Target, a YCII-related domain-containing protein: MQYLISVIDNRTGSSTADEDAAIDAFNEQLVAGGHWVFAGGLSAPSDATVIDARGDGEPIFTDGPYLESKEHMAGFWVFEAPDLDVALKLAAAASKACNRRLEVRPFL

Starting binder, a nanobody (VHH): QVQLQESGGGLVQSGGSLRLSCAASRNDVRIIYLGWYRQAPGNQRELVASITSSGSTDYVDSVKGRFTISRDIAENTVYLQMNSLNPEDTAVYYCKGLLRFREIDDLYWGKGTQVTVSS

In silico complex, binder last:
Amino acid sequence: MQYLISVIDNRTGSSTADEDAAIDAFNEQLVAGGHWVFAGGLSAPSDATVIDARGDGEPIFTDGPYLESKEHMAGFWVFEAPDLDVALKLAAAASKACNRRLEVRPFL
Amino acid sequence: QVQLQESGGGLVQSGGSLRLSCAASRNDVRIIYLGWYRQAPGNQRELVASITSSGSTDYVDSVKGRFTISRDIAENTVYLQMNSLNPEDTAVYYCKGLLRFREIDDLYWGKGTQVTVSS
Repeated sequence: MQYLISVIDNRTGSSTADEDAAIDAFNEQLVAGGHWVFAGGLSAPSDATVIDARGDGEPIFTDGPYLESKEHMAGFWVFEAPDLDVALKLAAAASKACNRRLEVRPFL
Repeated sequence: QVQLQESGGGLVQSGGSLRLSCAASRNDVRIIYLGWYRQAPGNQRELVASITSSGSTDYVDSVKGRFTISRDIAENTVYLQMNSLNPEDTAVYYCKGLLRFREIDDLYWGKGTQVTVSS
């Protein structure tokens, strides 16, 4: 089963060198344990575009994120794990490594 | 495109040496972790040696003291020095890396290089 791990921050590109090293070590452990799927950092919410093409009218494109919020998804992992208990243990380790709050959401 | 490419395989006599290389196709890619794996006919791929971004290394017991993994950051290349080779080392050798490119981390396999050790 796969899980989306959203990194919560109020800035982008804000990690320190020590945090980057800890993230690298955690990612190595994900690979070694067979839990690695994919991960990445995201640009600032100001780079986002909301697209609404529902219904019969022309598509509407709106600059900015879909929610105006102090915090945003700054990056992510996708974990492969047998169940939520394992995913949460991995997410706790990820939170320590990146020094950020995380949201864990199972894929459907 | 980000790719890994092995080189340095070949035929060598027992007791001989080979040096394998694994290079990323781009210089704007960071190698976070790289492992050398090998697969003999009829077997699964097995990890042989690994090196982290911090330079920490690890080896399977059967190659300790004979194989050395190292990296050249400037050339963005990881090496496997293989000494005191014996016929049991005959296999296809693959590099597998966790690479960072433009804030995306992902796994890449090389295509493999044949190492054959004759008695």

The site on the target combines a helical face (Ile23, Asp24, Asn27, Glu28 and Val31), the loop residue Trp36, and a strand running from Val37 to Gly41. All structures and binding outcomes described here come from computation, not from measurement. Residues are numbered sequentially along each chain, not by an antibody scheme. Each variant makes one edit to the reference, the best design so far, which at first is the starting nanobody.

## Variant 1: Asp105→Glu

In the binder's CDR3 loop, Asp105 hydrogen-bonds to target Asn27, rests against target Trp36 and pairs backbone to backbone with target Ala39. Does the Asp105→Glu variant outperform the reference at binding?

Prediction: No, they perform alike. Glutamate keeps all these contacts, although its longer side chain brings negative charge near target Asp24. The reference stays.

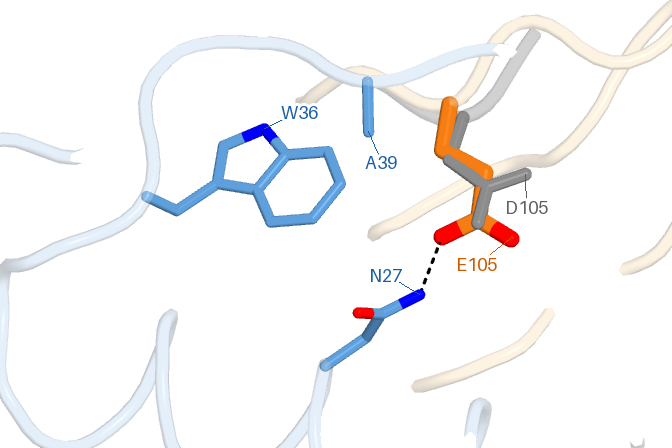
Asp105→Glu with target Asn27, Trp36 and Ala39, showing the old side chain in gray, the new one in orange and target residues in blue. Here and below, any dashes link polar atoms that lie close in one sampled model; the text counts only contacts that most of the models share.

## Variant 2: Arg100→Asn

Arg100 in CDR3 forms a salt bridge with target Asp24. What is the expected affinity change for the Arg100→Asn variant?

Prediction: A decrease. The variant cannot be placed reliably on the target. Short, neutral asparagine cannot form the salt bridge, which probably accounts for the loss.

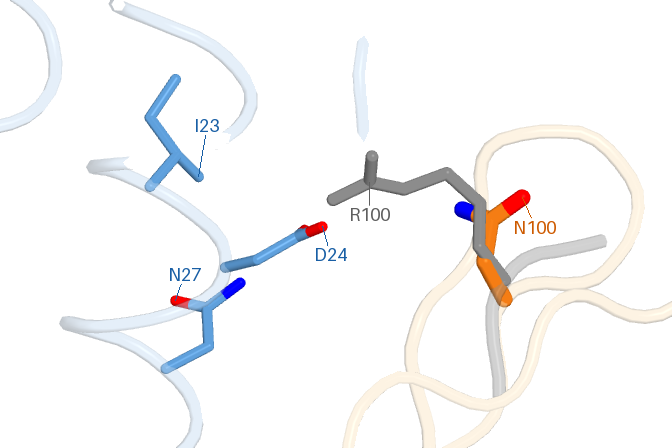
Arg100→Asn with target Ile23, Asp24 and Asn27.

## Variant 3: Leu107→Met

Leu107 in CDR3 lies against target Val31 and Trp36. In which direction, if any, does Leu107→Met move binding?

Prediction: Sharply downward, and no dependable bound structure emerges. Methionine is also hydrophobic, but it is unbranched and more flexible, so this patch may need leucine's particular shape.

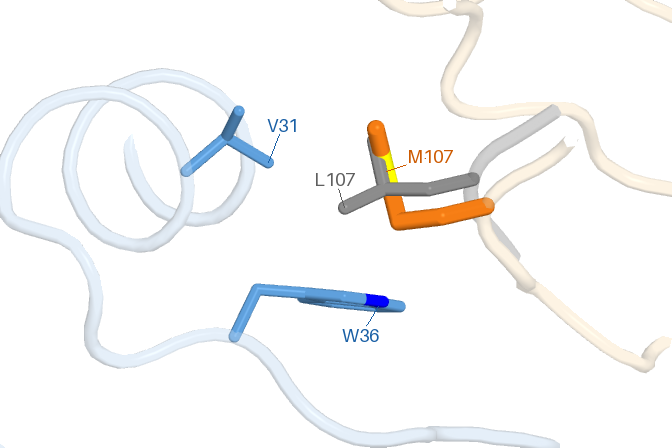
Leu107→Met with target Val31 and Trp36.

## Variant 4: Ile32→Lys

Ile32 in CDR1 rests against target Asp24. Ile32→Lys: keep or toss, as far as binding goes?

Prediction: Toss; modelled binding worsens greatly. The binder's position becomes uncertain. Lysine could in principle pair with the nearby acid, but isoleucine's compact, nonpolar bulk seems to matter more.

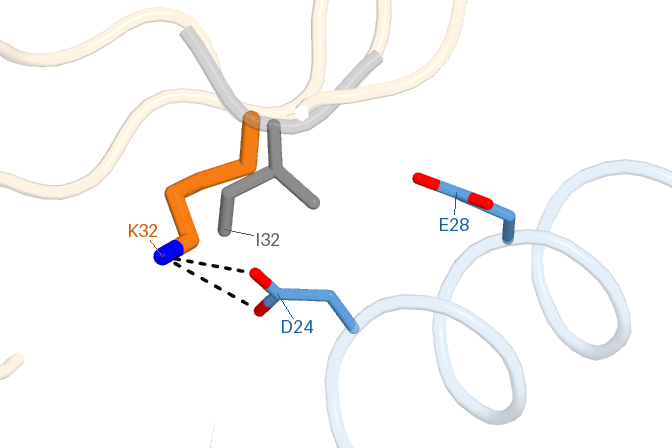
Ile32→Lys with target Asp24 and Glu28.

## Variant 5: Tyr33→His

Tyr33 in CDR1 leans on target Glu28. Is Tyr33→His predicted to strengthen or weaken binding?

Prediction: It is expected to strengthen it, and this variant becomes the reference. Histidine keeps the contact, and binder Ile32 now reaches target Glu28 too. The smaller ring may let CDR1 settle closer to the helix.

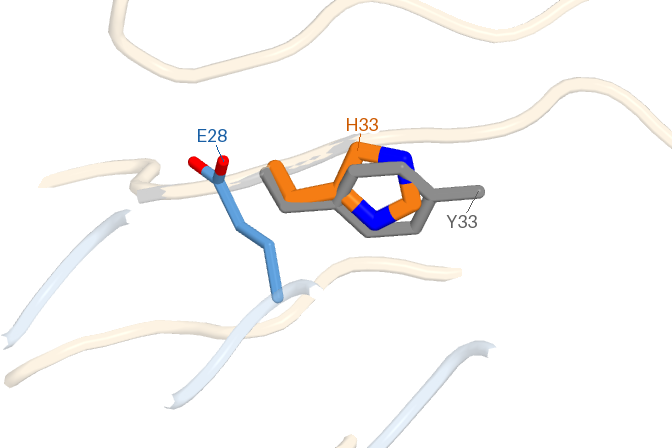
Tyr33→His with target Glu28.

## Variant 6: Leu98→Phe

Leu98 in CDR3 nestles among target Asn27, Val31 and Trp36. Is the Leu98→Phe variant a stronger or weaker binder than the reference?

Prediction: Far weaker, with no convincing arrangement of the complex. A rigid aromatic ring is probably too bulky for the space between the target's helix and its tryptophan.

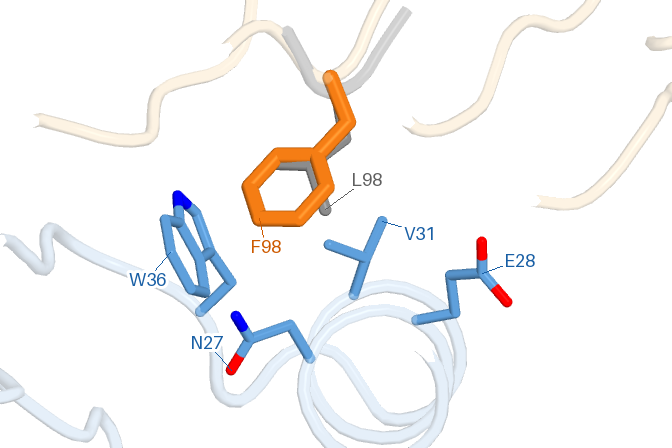
Leu98→Phe with target Asn27, Glu28, Val31 and Trp36.

## Variant 7: Ser53→Tyr

Ser53 in CDR2 makes backbone and side-chain hydrogen bonds with target Glu28. Does the Ser53→Tyr variant outperform the reference?

Prediction: No, it underperforms by a wide margin. Its contacts cannot be assigned with confidence. Tyrosine retains a hydroxyl, but at the end of a large ring, probably too far out to reproduce serine's bonding.

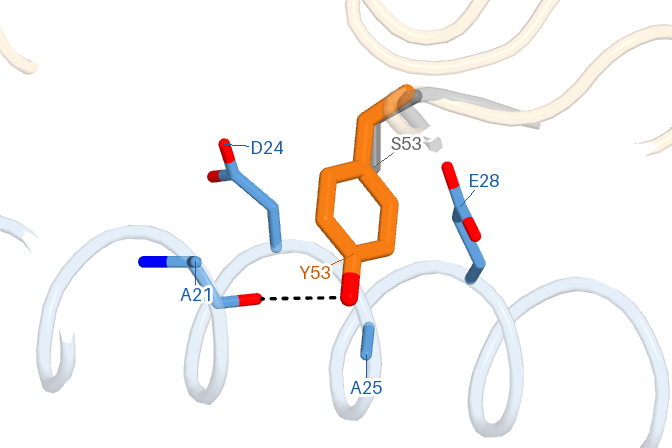
Ser53→Tyr with target Ala21, Asp24, Ala25 and Glu28.

## Variant 8: Arg100→Asn

With His33 in the binder, Arg100 still forms its salt bridge to target Asp24. What affinity change is expected from Arg100→Asn in this setting?

Prediction: A decrease. Asparagine makes no lasting contact with the target. Binder Thr52 also loses touch with target Glu28, and binder Asp105 now sits near the like charge of target Asp24. Arginine may therefore both grip the helix and offset neighbouring negative charges.

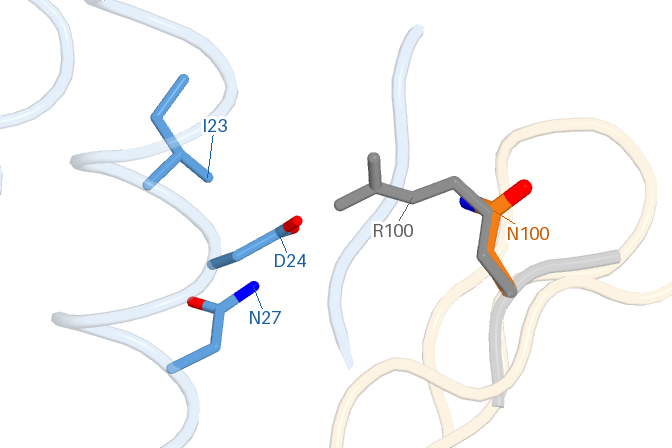
Arg100→Asn beside target Ile23, Asp24 and Asn27.

## Variant 9: Asp105→Val

Binder Asp105 hydrogen-bonds to target Asn27 and also contacts target Trp36 and Ala39. Which way, if at all, does Asp105→Val shift binding?

Prediction: Downward. Valine preserves the Trp36 packing and the Ala39 backbone bond, but not the bond to Asn27. Binder Arg100 loses its salt bridge, and binder Thr52 its contact with target Glu28. A wholly nonpolar side chain here seems to unsettle the fit along the helix.

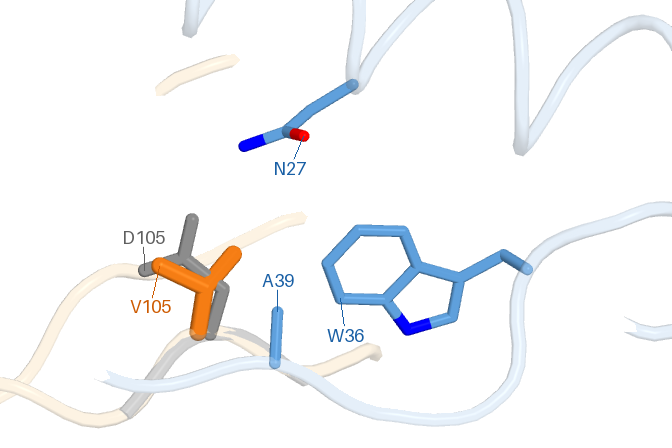
Asp105→Val with target Asn27, Trp36 and Ala39.

## Variant 10: Asp106→Phe

Asp106 in CDR3 only grazes target Trp36, Val37 and Phe38. Asp106→Phe: keep or toss?

Prediction: Toss; computed binding is much worse, and the complex is poorly defined. Such light contacts do not explain so large a loss. Perhaps aspartate supports the loop's shape, or the ring has no room.

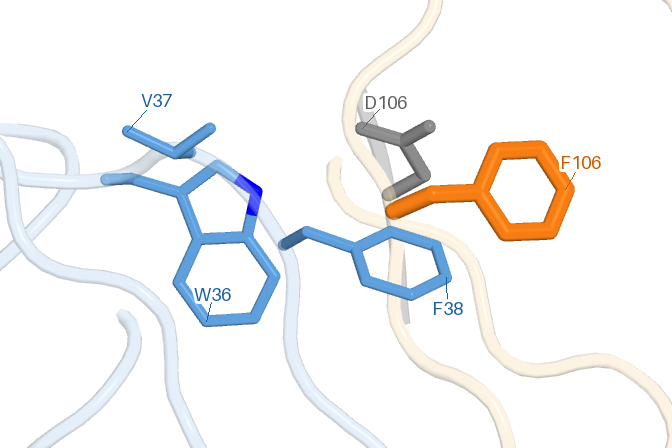
Asp106→Phe with target Trp36, Val37 and Phe38.

## Variant 11: Ile104→Leu

In the reference, Ile104 of CDR3 brushes target Ala39 and Gly40. Is Ile104→Leu predicted to strengthen or weaken binding?

Prediction: Neither; predicted binding stays about the same. Leucine settles against target Phe38, as isoleucine does in the starting design, so either isomer appears adequate. The reference keeps Ile104.

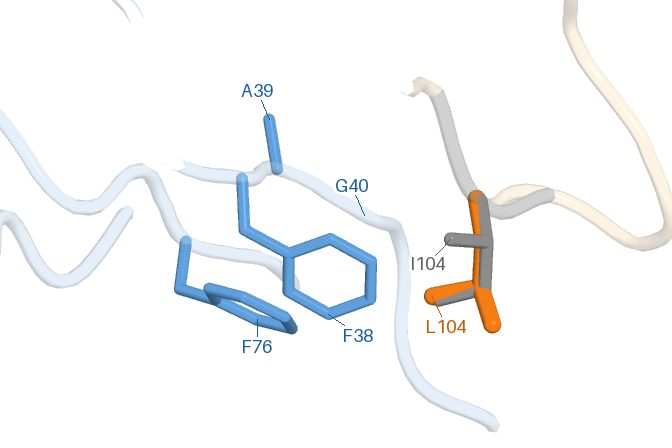
Ile104→Leu with target Phe38, Ala39, Gly40 and Phe76.

## Variant 12: Leu98→Tyr

Binder Leu98 sits against target Asn27, Val31 and Trp36. Does Leu98→Tyr give a stronger or weaker binder than the reference?

Prediction: Much weaker. No trustworthy placement results. As with phenylalanine, the ring probably crowds the site, and the added hydroxyl brings no apparent rescue.

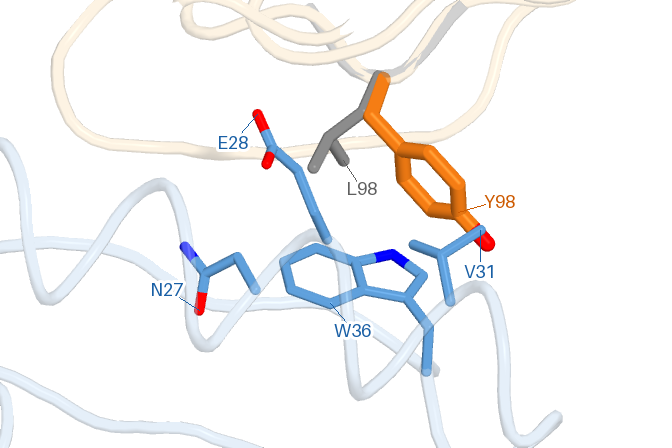
Leu98→Tyr, overlaid on the earlier design's pose, with target Asn27, Glu28, Val31 and Trp36.

## Variant 13: Asp105→Asn

Binder Asp105 meets target Trp36 while hydrogen-bonding to target Asn27 and the backbone of target Ala39. Does the Asp105→Asn variant outperform the reference?

Prediction: No, it underperforms. Its binding geometry is uncertain, so contacts offer no explanation. Asparagine is nearly aspartate's size, which suggests that simply removing the charge does not help.

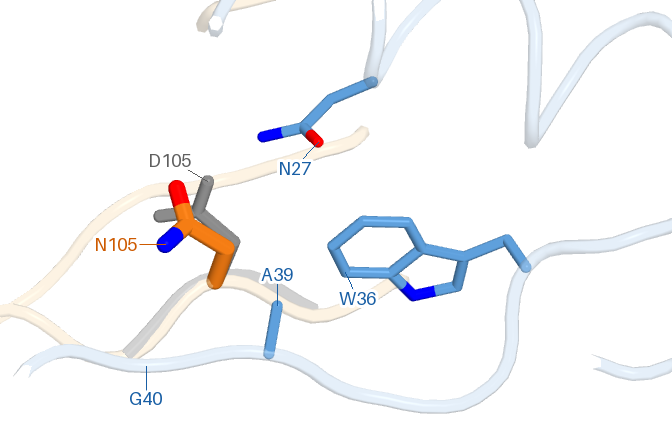
Asp105→Asn with target Asn27, Trp36, Ala39 and Gly40.

## Variant 14: Glu103→Gly

Glu103 in CDR3 lies against target Gly41, and their backbones share a hydrogen bond. What is the expected affinity change for Glu103→Gly?

Prediction: An increase, so Gly103 joins His33 in the reference. The packing disappears, but the backbone bond survives. No new contact explains the gain; glycine may ease the loop's turn, or shedding a negative charge may suit this acidic site.

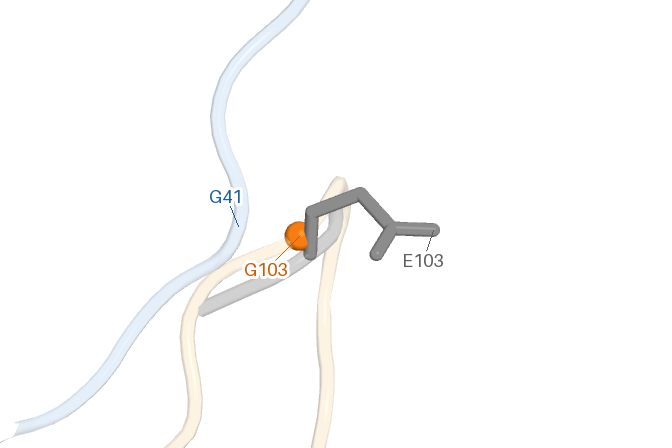
Glu103→Gly with target Gly41.

## Variant 15: Leu98→Asp

In the new reference, binder Leu98 still touches target Asn27, Val31 and Trp36. In which direction, if any, does Leu98→Asp change binding?

Prediction: Steeply downward, leaving no clear bound arrangement. Aspartate offers less nonpolar surface, and burying its charge against valine and tryptophan is likely to be costly.

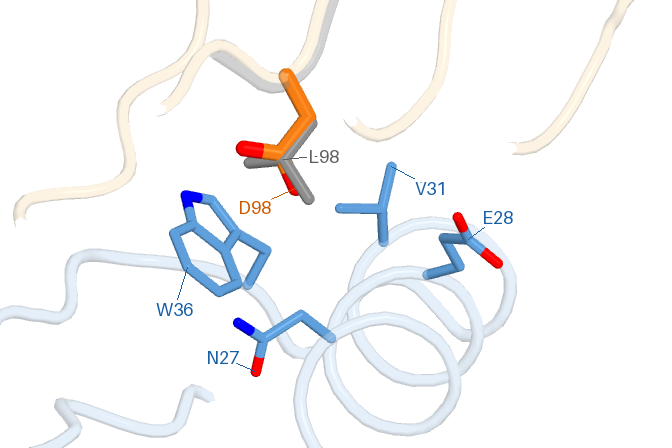
Leu98→Asp, overlaid on the earlier design's pose, with target Asn27, Glu28, Val31 and Trp36.

## Variant 16: Ser53→Arg

Binder Ser53 is hydrogen-bonded to target Glu28. Ser53→Arg: keep or toss?

Prediction: Toss; expected binding falls sharply. The nanobody finds no well-defined position. Arginine complements the helix's charge, but it is probably too large to fit where serine does.

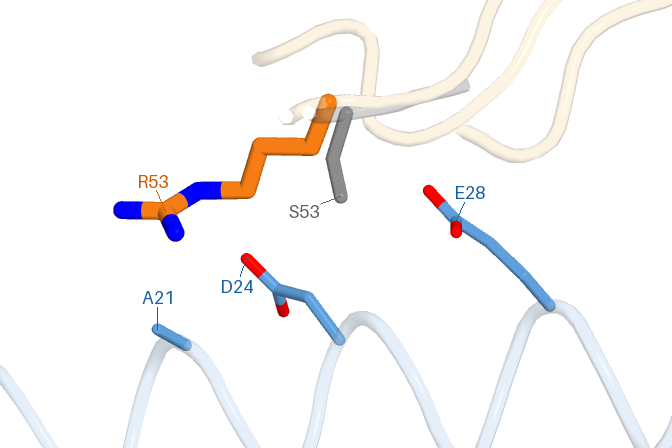
Ser53→Arg with target Ala21, Asp24 and Glu28.

## Variant 17: Leu98→Ile

Binder Leu98 fills the space beside target Asn27, Val31 and Trp36. Is Leu98→Ile predicted to strengthen or weaken binding?

Prediction: It is expected to weaken it greatly, and the interface cannot be modelled reliably. Isoleucine matches leucine in size and hydrophobicity but branches nearer the backbone, so exact shape appears to matter here.

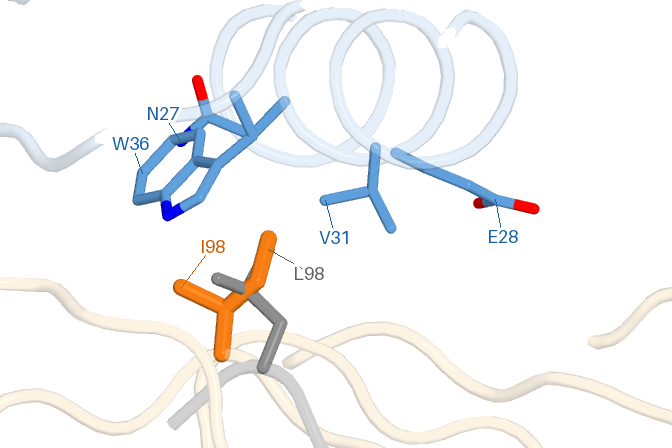
Leu98→Ile with target Asn27, Glu28, Val31 and Trp36.

## Variant 18: Ser53→Asp

Binder Ser53 links CDR2 to target Glu28 through hydrogen bonds. Is the Ser53→Asp variant a stronger or weaker binder than the reference?

Prediction: Far weaker, with its placement in doubt. Aspartate lacks serine's hydroxyl donor and may be repelled by target Asp24 and Glu28. Taken with tyrosine and arginine, this points to a need for a small hydrogen-bond donor.

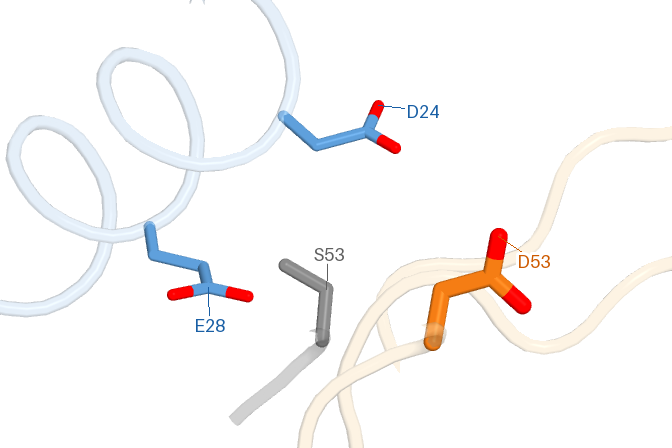
Ser53→Asp with target Asp24 and Glu28.

## Variant 19: Asp105→Thr

Binder Asp105 still bonds to target Asn27, touches target Trp36 and pairs with the backbone of target Ala39. Does the Asp105→Thr variant outperform the reference?

Prediction: Yes, it outperforms and becomes the reference. Threonine keeps the Trp36 and Ala39 contacts but gives up the Asn27 bond, while binder Ser53 gains contact with target Asp24. Valine has a similar shape and asparagine is also neutral and polar, yet both lower predicted binding, so the benefit may require branching and a hydroxyl together. Those variants lack Gly103, however, which makes the comparison imperfect.

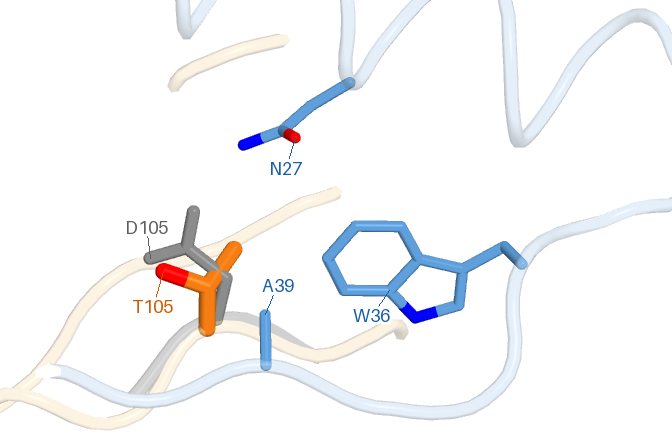
Asp105→Thr with target Asn27, Trp36 and Ala39.

## The final design

The best design carries Tyr33→His, Glu103→Gly and Asp105→Thr: QVQLQESGGGLVQSGGSLRLSCAASRNDVRIIHLGWYRQAPGNQRELVASITSSGSTDYVDSVKGRFTISRDIAENTVYLQMNSLNPEDTAVYYCKGLLRFRGITDLYWGKGTQVTVSS

It is predicted to bind far better than the starting nanobody, and its interface is modelled with confidence. In this complex, binder His33 also hydrogen-bonds to target Glu28, while binder Asp106 hydrogen-bonds to target Trp36 and rests against target Phe38.

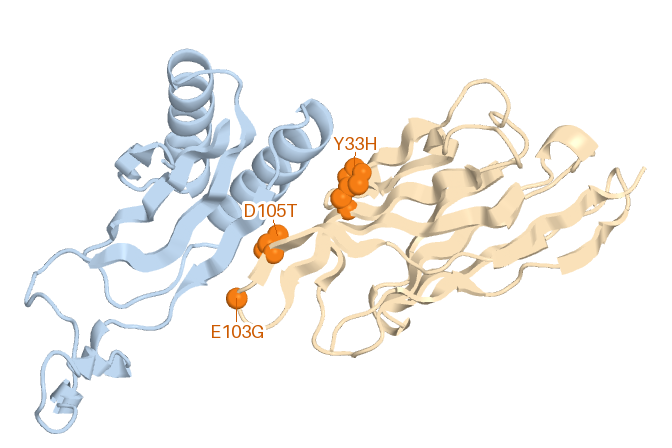
The whole final complex, with the target in pale blue, the binder in pale orange and the side chains that differ from the start as orange spheres.

## What this target wants

Along the target's acidic helix, the predictions favor Arg100 for a salt bridge to target Asp24, nonpolar Ile32 for packing, and His33 and small Ser53 for hydrogen bonds to target Glu28. Binder Arg30 and Thr52 also contact the helix, but neither is varied. Positive charge is no general remedy, since lysine at binder position 32 and arginine at 53 both fare very poorly.

Against target Val31 and Trp36, the predictions favor leucine at binder positions 98 and 107. Even isoleucine at 98 or methionine at 107 carries a large computed penalty.

Along the target's strand, binder positions 103 and 105 supply backbone hydrogen bonds and leave some room to tune the side chains. The predictions favor glycine at 103 and threonine at 105, with either isoleucine or leucine at 104. They argue against aromatic rings at binder positions 53, 98 and 106, aspartate at 53 or 98, valine or asparagine at 105, and giving up the Arg100 salt bridge.